# Mutating a minibinder against a bacterial lumazine-binding protein

The target was a bacterial protein annotated as lumazine-binding, possibly a single domain of a longer chain. The site comprised a largely hydrophobic strand, interspersed with acidic residues, and the neighbouring N-terminal helix.

Target sequence: MVIDEIRSFLNDYFDVLQDQNLTKFDNVFDSGSVLYSAQNGAVVVRPFNDYRVMVQGRESPESKDSPRLDEILMIDILSSEMALVKVRLRLFDSIMADYLNLMKVDGQWRIYAKHFHRVGDAI

Starting 89-residue binder: DERYRVFFVRDGNGLKEVKAVIVTENGVLEATLRRKDGHFDVLIRIFSKKLEEVRVRKYRLDIPPENGFAAADAFFDHVEEALNELRRD

The predicted pose of the binder on its target:
Amino acid sequence: MVIDEIRSFLNDYFDVLQDQNLTKFDNVFDSGSVLYSAQNGAVVVRPFNDYRVMVQGRESPESKDSPRLDEILMIDILSSEMALVKVRLRLFDSIMADYLNLMKVDGQWRIYAKHFHRVGDAI
Amino acid sequence: DERYRVFFVRDGNGLKEVKAVIVTENGVLEATLRRKDGHFDVLIRIFSKKLEEVRVRKYRLDIPPENGFAAADAFFDHVEEALNELRRD
């Protein structure tokens, strides 16, 4: 089922946020993807290349033995090629909520847009 | 294509409920996984194109309540089986 494909993809996504492996990163995020957030009335825009450089240049949660929280909240499957997902997760001391726009192209699911928002403190 | 919406509800003890609604050309499948004391229950309801309930499936999953991952896997196996039945209507 498509739901099982997306659940498997989301496990890969959660792992990438923790280990920051760039080979896995490139399988999860499309090279044309953009990250967005709204912060204090302003829009943060983070194209793929800028986000990839940030990930490459910082210590990973895994390297710091940071606890994980990996929660799928909602999966909305429009078709076998397109889905919208909501997740909640921990990054260091932050609880994050993500809205992920997924497409399956050439047999592979990837993120094409991510909206992210800090929703609380982890500790 | 078939359209799905799936919600996952958690509390301090882990996975509490999964609700799936699947809309097909032949009707609608509504499925619920619910944590109970010592197990999980599955309820699958199948509706015709006129939204009349035509089939109900109930399952008990003898899976420990702390293992929501295994419960969700078993749940989606039952959902797939019911969905294949609906596709053949």

All structures and outcomes here were computed rather than measured, and real binding may differ. Each round was compared with the baseline, the best design up to that point.

## Round 1

Binder phenylalanine 76 was mutated to arginine, valine 79 to glutamate and glutamate 80 to serine. From the binder's helix, Phe76 had rested on target Ile3 and Arg7, Val79 had grazed Met1, and Glu80 had lain against Met1 near Asp4.

Introduced into this binder, the trio was a large setback for predicted binding. No reliable pose emerged. Losing the aromatic ring may have mattered, but the mutations were not tested separately.

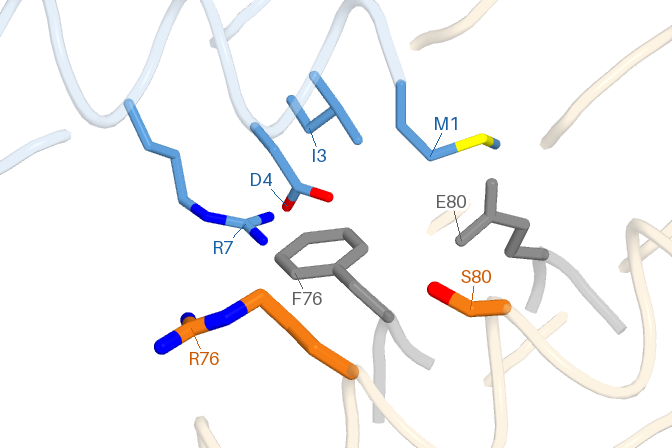
Binder phenylalanine 76 to arginine and glutamate 80 to serine, with old side chains gray, new ones orange, and target Met1, Ile3, Asp4 and Arg7 blue. Throughout, dashed lines are the polar contacts of just the one model drawn; only those that persist from model to model count as bonds in the text.

## Round 2

Binder tyrosine 4 went to isoleucine, valine 6 to phenylalanine and phenylalanine 76 to aspartate. In the binder's first strand, Tyr4 had touched target Met1 and Ile77, while Val6 shared target Ile3 with Phe76.

The combination was likely a major setback. The binder could not be placed with confidence, perhaps because its strand and helix contacts were disturbed together.

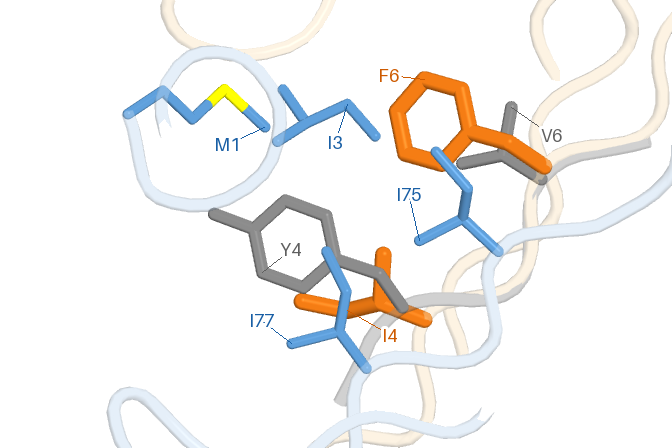
Binder valine 6 to phenylalanine and tyrosine 4 to isoleucine, with target Met1, Ile3, Ile75 and Ile77.

## Round 3

Binder arginine 10, further along the first strand, was changed to methionine. The arginine had leaned on target Glu71 and hydrogen-bonded to the Ile72 backbone.

The binder bearing methionine was predicted to engage the target less tightly than the baseline did. Met10 kept only the Glu71 contact, suggesting that the hydrogen bond, which a thioether cannot donate, was worth having.

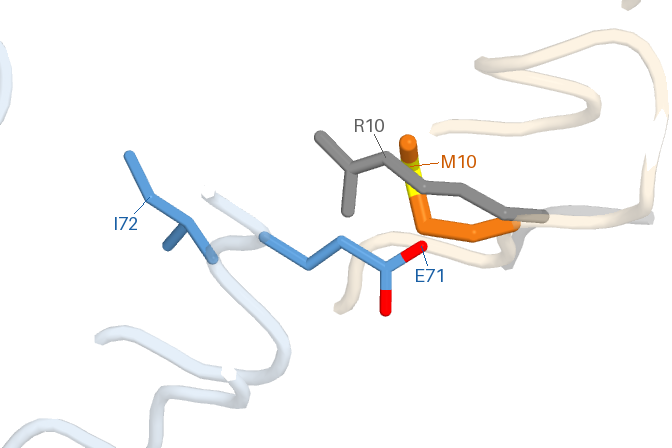
Binder arginine 10 to methionine, beside target Glu71 and Ile72.

## Round 4

Binder tyrosine 4 was mutated to lysine. Besides contacting target Met1 and Ile77, it had paired backbone to backbone with Ile77.

Against the baseline, this variant was expected to bind far more weakly. It gave no dependable pose. A flexible, charged chain was probably a poor substitute for a ring among hydrophobic neighbours.

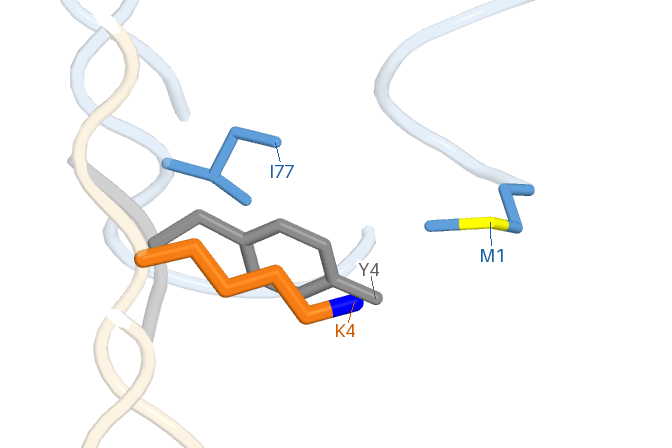
Binder tyrosine 4 to lysine, beside target Met1 and Ile77.

## Round 5

Binder valine 6 went to aspartate. The valine had sat against target Ile3, its backbone hydrogen-bonded to that of Ile75.

In this binder, aspartate was a severe setback for modelled binding, and the pose became uncertain. The cost of burying a carboxylate beside isoleucine was a plausible cause.

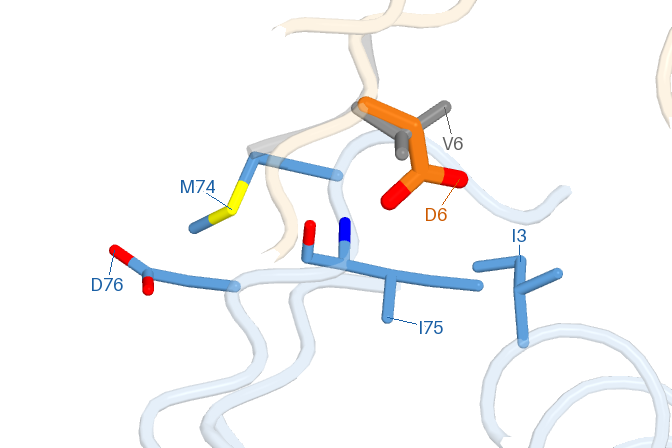
Binder valine 6 to aspartate, laid onto the earlier design's pose, with target Ile3, Met74, Ile75 and Asp76.

## Round 6

Still on the starting design, binder arginine 10, the partner of target Glu71 and Ile72, was changed to tyrosine.

This was likely a large improvement, and it became the baseline. Tyr10 retained the hydrogen bond to the Ile72 backbone while lying across target Glu71, Ile72 and Leu73. Tyrosine apparently succeeded by combining a broad ring with hydrogen bonding. Elsewhere, target Met1 traded binder Tyr4 for Phe76.

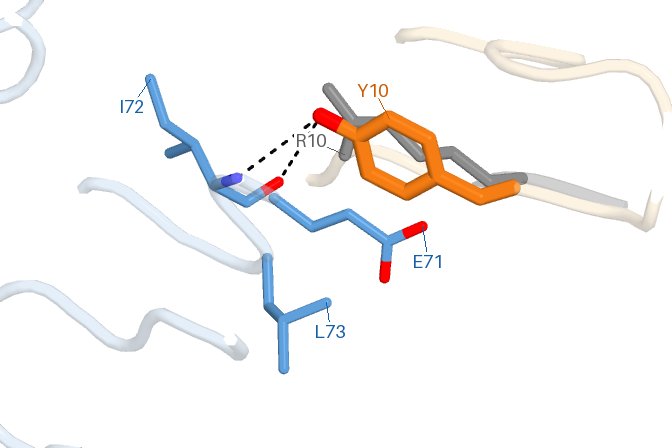
Binder arginine 10 to tyrosine, with target Glu71, Ile72 and Leu73.

## Round 7

Binder arginine 5, which had formed a salt bridge from the first strand to target Asp76, was mutated to leucine.

The binder bearing leucine was predicted to engage the target more tightly than the baseline did, and was carried forward. Leu5 settled against target Met74 and Asp76. Binder Tyr4 picked up target Met1 and Val2, although Val6 slipped off target Ile3. Nonpolar packing seemed to outweigh the salt bridge, which may have been weakened by water.

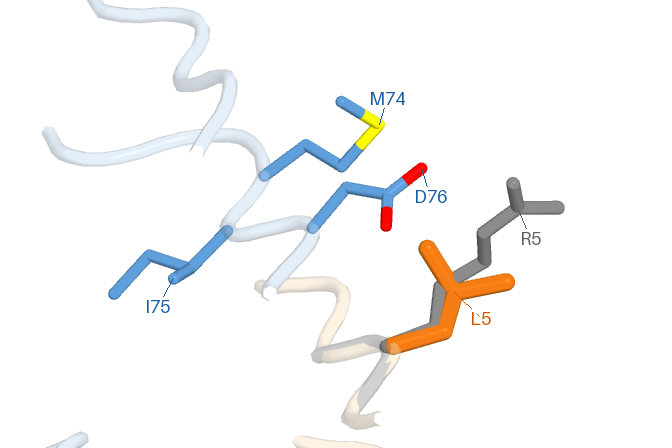
Binder arginine 5 to leucine, with target Met74, Ile75 and Asp76.

## Round 8

Binder tyrosine 10, which had covered target Glu71 through Leu73, went to methionine.

Set against the baseline, the variant had weaker computed binding. Met10 again reached only Glu71, without the hydrogen bond, supporting the reading of round 3. Binder Tyr4 also lost target Val2, and binder Glu80 lost a hydrogen bond to the target's Met1 backbone.

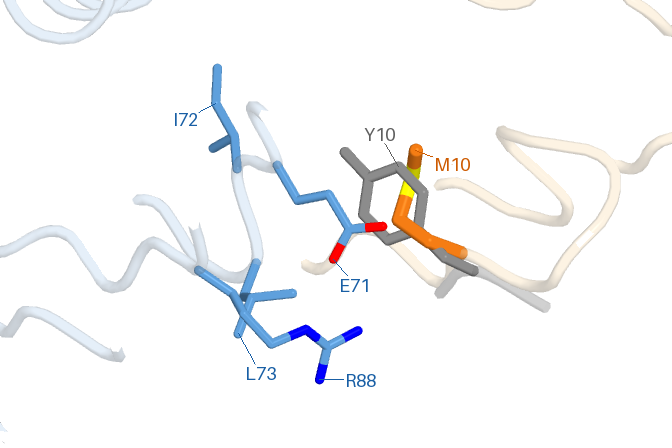
Binder tyrosine 10 to methionine, with target Glu71, Ile72, Leu73 and Arg88.

## Round 9

Binder phenylalanine 8 was changed to serine. Its ring had projected from the first strand onto target Ile72, Leu73 and Ile75.

Introduced here, serine was a large setback for predicted binding. Ser8 kept the backbone pairing with Leu73 and added a hydrogen bond to the Ile72 backbone, but the ring's packing vanished, as did that of binder Tyr10 on Ile72. The polar contact apparently could not replace the buried hydrophobic surface.

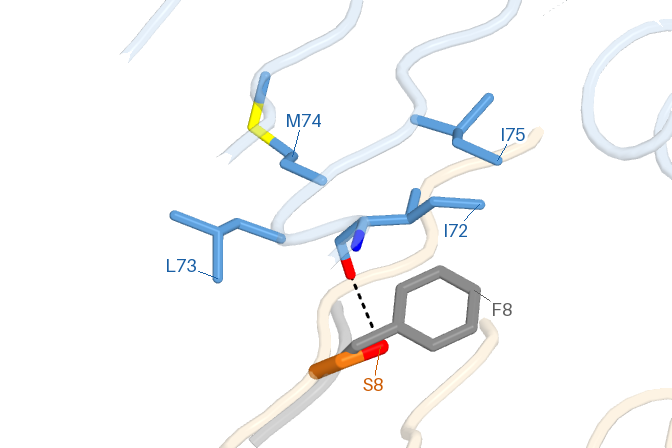
Binder phenylalanine 8 to serine, with target Ile72, Leu73, Met74 and Ile75.

## Round 10

Binder phenylalanine 7 went to lysine, phenylalanine 40 to tryptophan and glutamate 52 to valine. Phe7 had contacted target Met74; the others, in the fourth strand and a loop, had no persistent target partner.

The set was likely a wash and was not kept. Lys7 only brushed target Leu73 and Met74, Trp40 and Val52 stayed uninvolved, and binder Val6 regained target Ile3. Position 7 seemed not to require a ring.

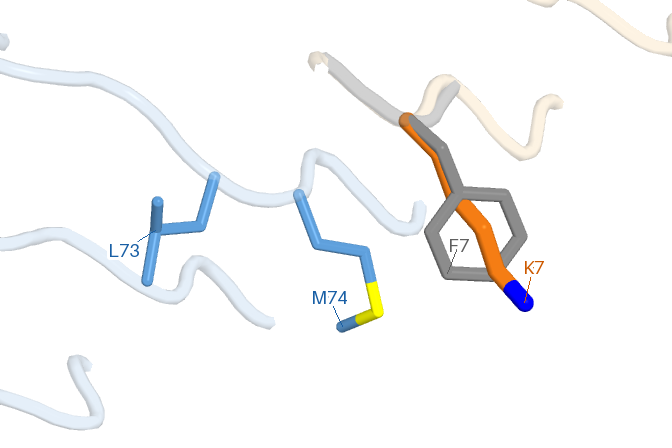
Binder phenylalanine 7 to lysine, beside target Leu73 and Met74.

## Round 11

Binder phenylalanine 7 was mutated to leucine, glutamate 66 to lysine and aspartate 77 to arginine. Only Phe7, on target Met74, had made steady contact; the others sat in a loop and the helix.

The binder bearing these mutations was expected to engage the target more tightly than the baseline did, and replaced it. Leu7 held Met74, while Lys66 and Arg77 found no lasting partner. Binder Val6 recovered target Ile3, and Tyr4 released target Met1. A better fit or added positive charge near an acidic target might have helped, but no mutation could be credited alone.

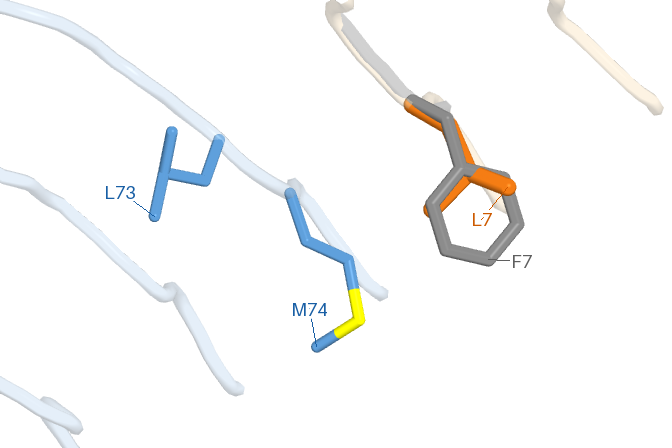
Binder phenylalanine 7 to leucine, beside target Leu73 and Met74.

## Round 12

Binder aspartate 1 went to lysine, arginine 3 to phenylalanine and phenylalanine 76 to alanine. The terminal Asp1 had touched target Ser79, Arg3 had skimmed target Ile77 and Leu78, and Phe76 had covered target Met1, Ile3 and Arg7.

Compared with the baseline, the variant was predicted to bind much more weakly. Phe3 gained packing on Leu78, but Lys1 disengaged and Ala76 scarcely reached target Asp4 and Arg7. Binder Tyr4 also lost target Val2 and Ile3, pointing to a loosened hold on the target helix.

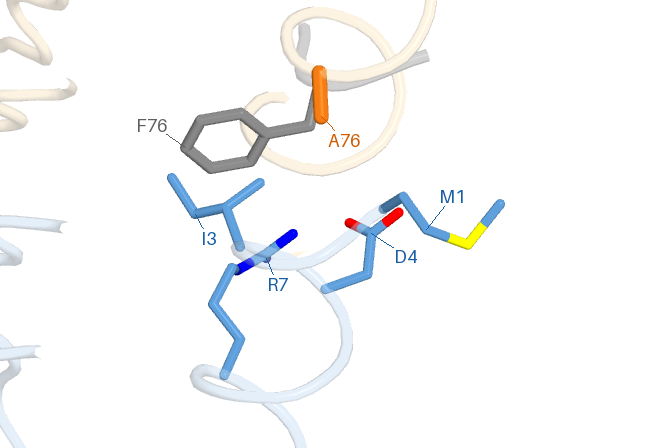
Binder phenylalanine 76 to alanine, with target Met1, Ile3, Asp4 and Arg7.

## Round 13

Binder aspartate 1 was changed to serine, phenylalanine 76 to leucine and glutamate 80 to isoleucine. Asp1 and Phe76 had the contacts just described. Glu80 had touched target Met1 and hydrogen-bonded to its backbone, close to the like-charged Asp4.

Together, these mutations were a large setback for computed binding. Ser1 let go of target Ser79, Leu76 kept only target Arg7, and Ile80 met Met1 without the hydrogen bond. Neither removing the charge clash nor a new salt bridge from binder Arg3 to target Asp76 appeared to offset the lost packing around target Ile3.

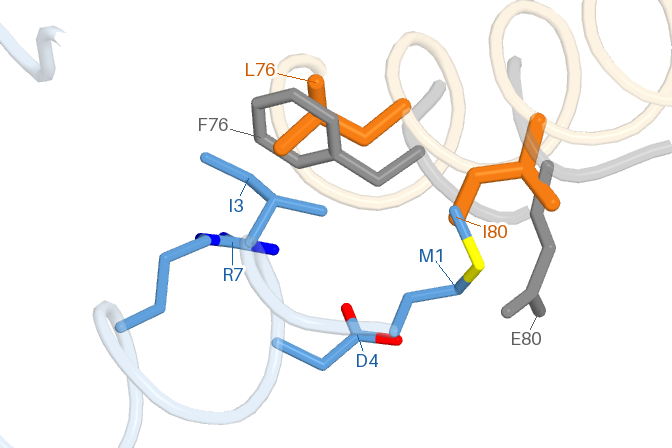
Binder phenylalanine 76 to leucine and glutamate 80 to isoleucine, with target Met1, Ile3, Asp4 and Arg7.

## Round 14

Binder valine 6, resting on target Ile3 and paired with Ile75, went to isoleucine.

The mutation was likely a wash, so valine stayed. Ile6 preserved those interactions and added packing against Ile75. That gain may have been cancelled at target Met1, which lost its contact with binder Phe76 and its hydrogen bond to Glu80.

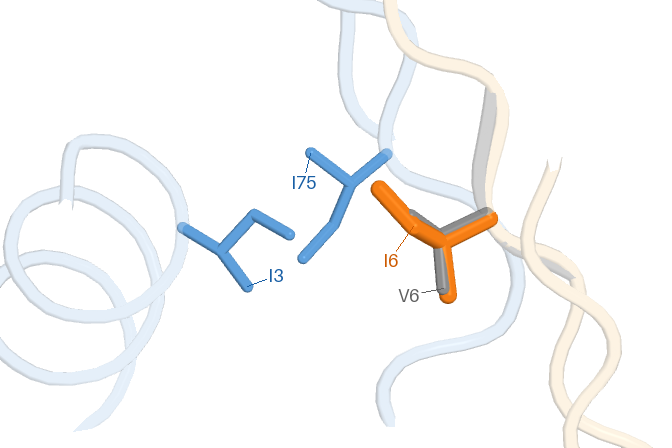
Binder valine 6 to isoleucine, with target Ile3 and Ile75.

## Round 15

Binder aspartate 37, in a loop without steady target contact, was mutated to proline.

The binder bearing proline was predicted to engage the target about as tightly as the baseline did, and was not adopted. Pro37 remained away from the interface, presumably why it mattered little.

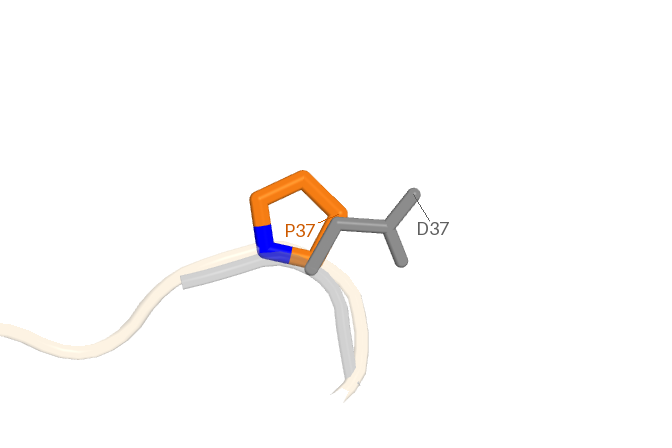
Binder aspartate 37 to proline, with no target residue near enough to draw.

## Round 16

Binder leucine 5 went to phenylalanine, valine 79 to arginine and leucine 83 to valine. Leu5 had lain on target Met74 and Asp76, while both helix residues had lightly touched target Met1.

Against the baseline, the variant was expected to bind far more weakly. Phe5 kept the same partners, Arg79 grazed target Met1 and Ile3, and Val83 made no steady contact. Binder Asp1, Tyr4 and Val6 lost target Ser79, Val2 and Ile3, respectively. Added bulk or charge may have shifted the binder, though the responsible mutation remained unclear.

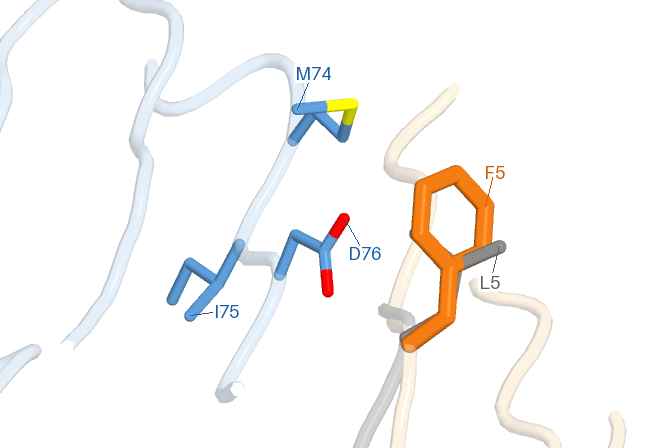
Binder leucine 5 to phenylalanine, with target Met74, Ile75 and Asp76.

## What this target wants from a binder

The best design came from round 11, with a confidently modelled interface and far better predicted binding than the start. It carried arginine 5 to leucine, phenylalanine 7 to leucine, arginine 10 to tyrosine, glutamate 66 to lysine and aspartate 77 to arginine.

Final sequence: DERYLVLFVYDGNGLKEVKAVIVTENGVLEATLRRKDGHFDVLIRIFSKKLEEVRVRKYRLDIPPKNGFAAADAFFRHVEEALNELRRD

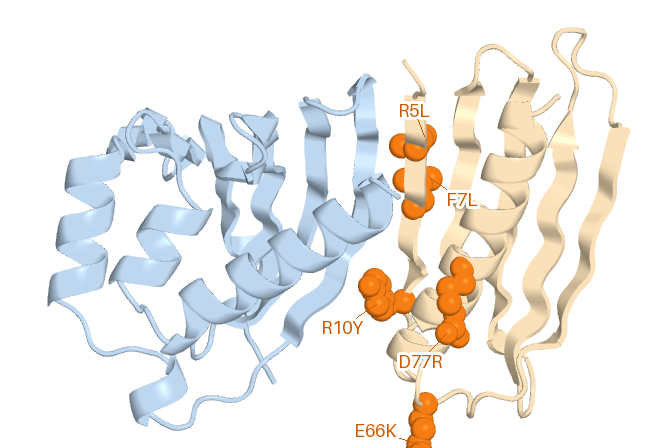
The final complex, with the target pale blue, the binder pale orange and side chains differing from the start as orange spheres.

The predictions favored a binder strand paired with the backbone of target Leu73, Ile75 and Ile77. Along that binder strand, they preferred aromatics at 4 and 8, valine or isoleucine at 6, and a tyrosine at 10 that both packed and hydrogen-bonded. Leucines at 5 and 7 suited target Met74, although position 7 seemed tolerant.

On the binder's helix, they favored keeping Phe76 over target Met1, Ile3 and Arg7, and Glu80 at target Met1, though these were only ever mutated alongside other residues. Binder Asp73 formed a salt bridge with target Arg7 that went untested. The predictions argued against lysine at 4, aspartate at 6, a small polar residue at 8 and methionine at 10, and, less directly, against replacing Phe76 or putting a charge at 79.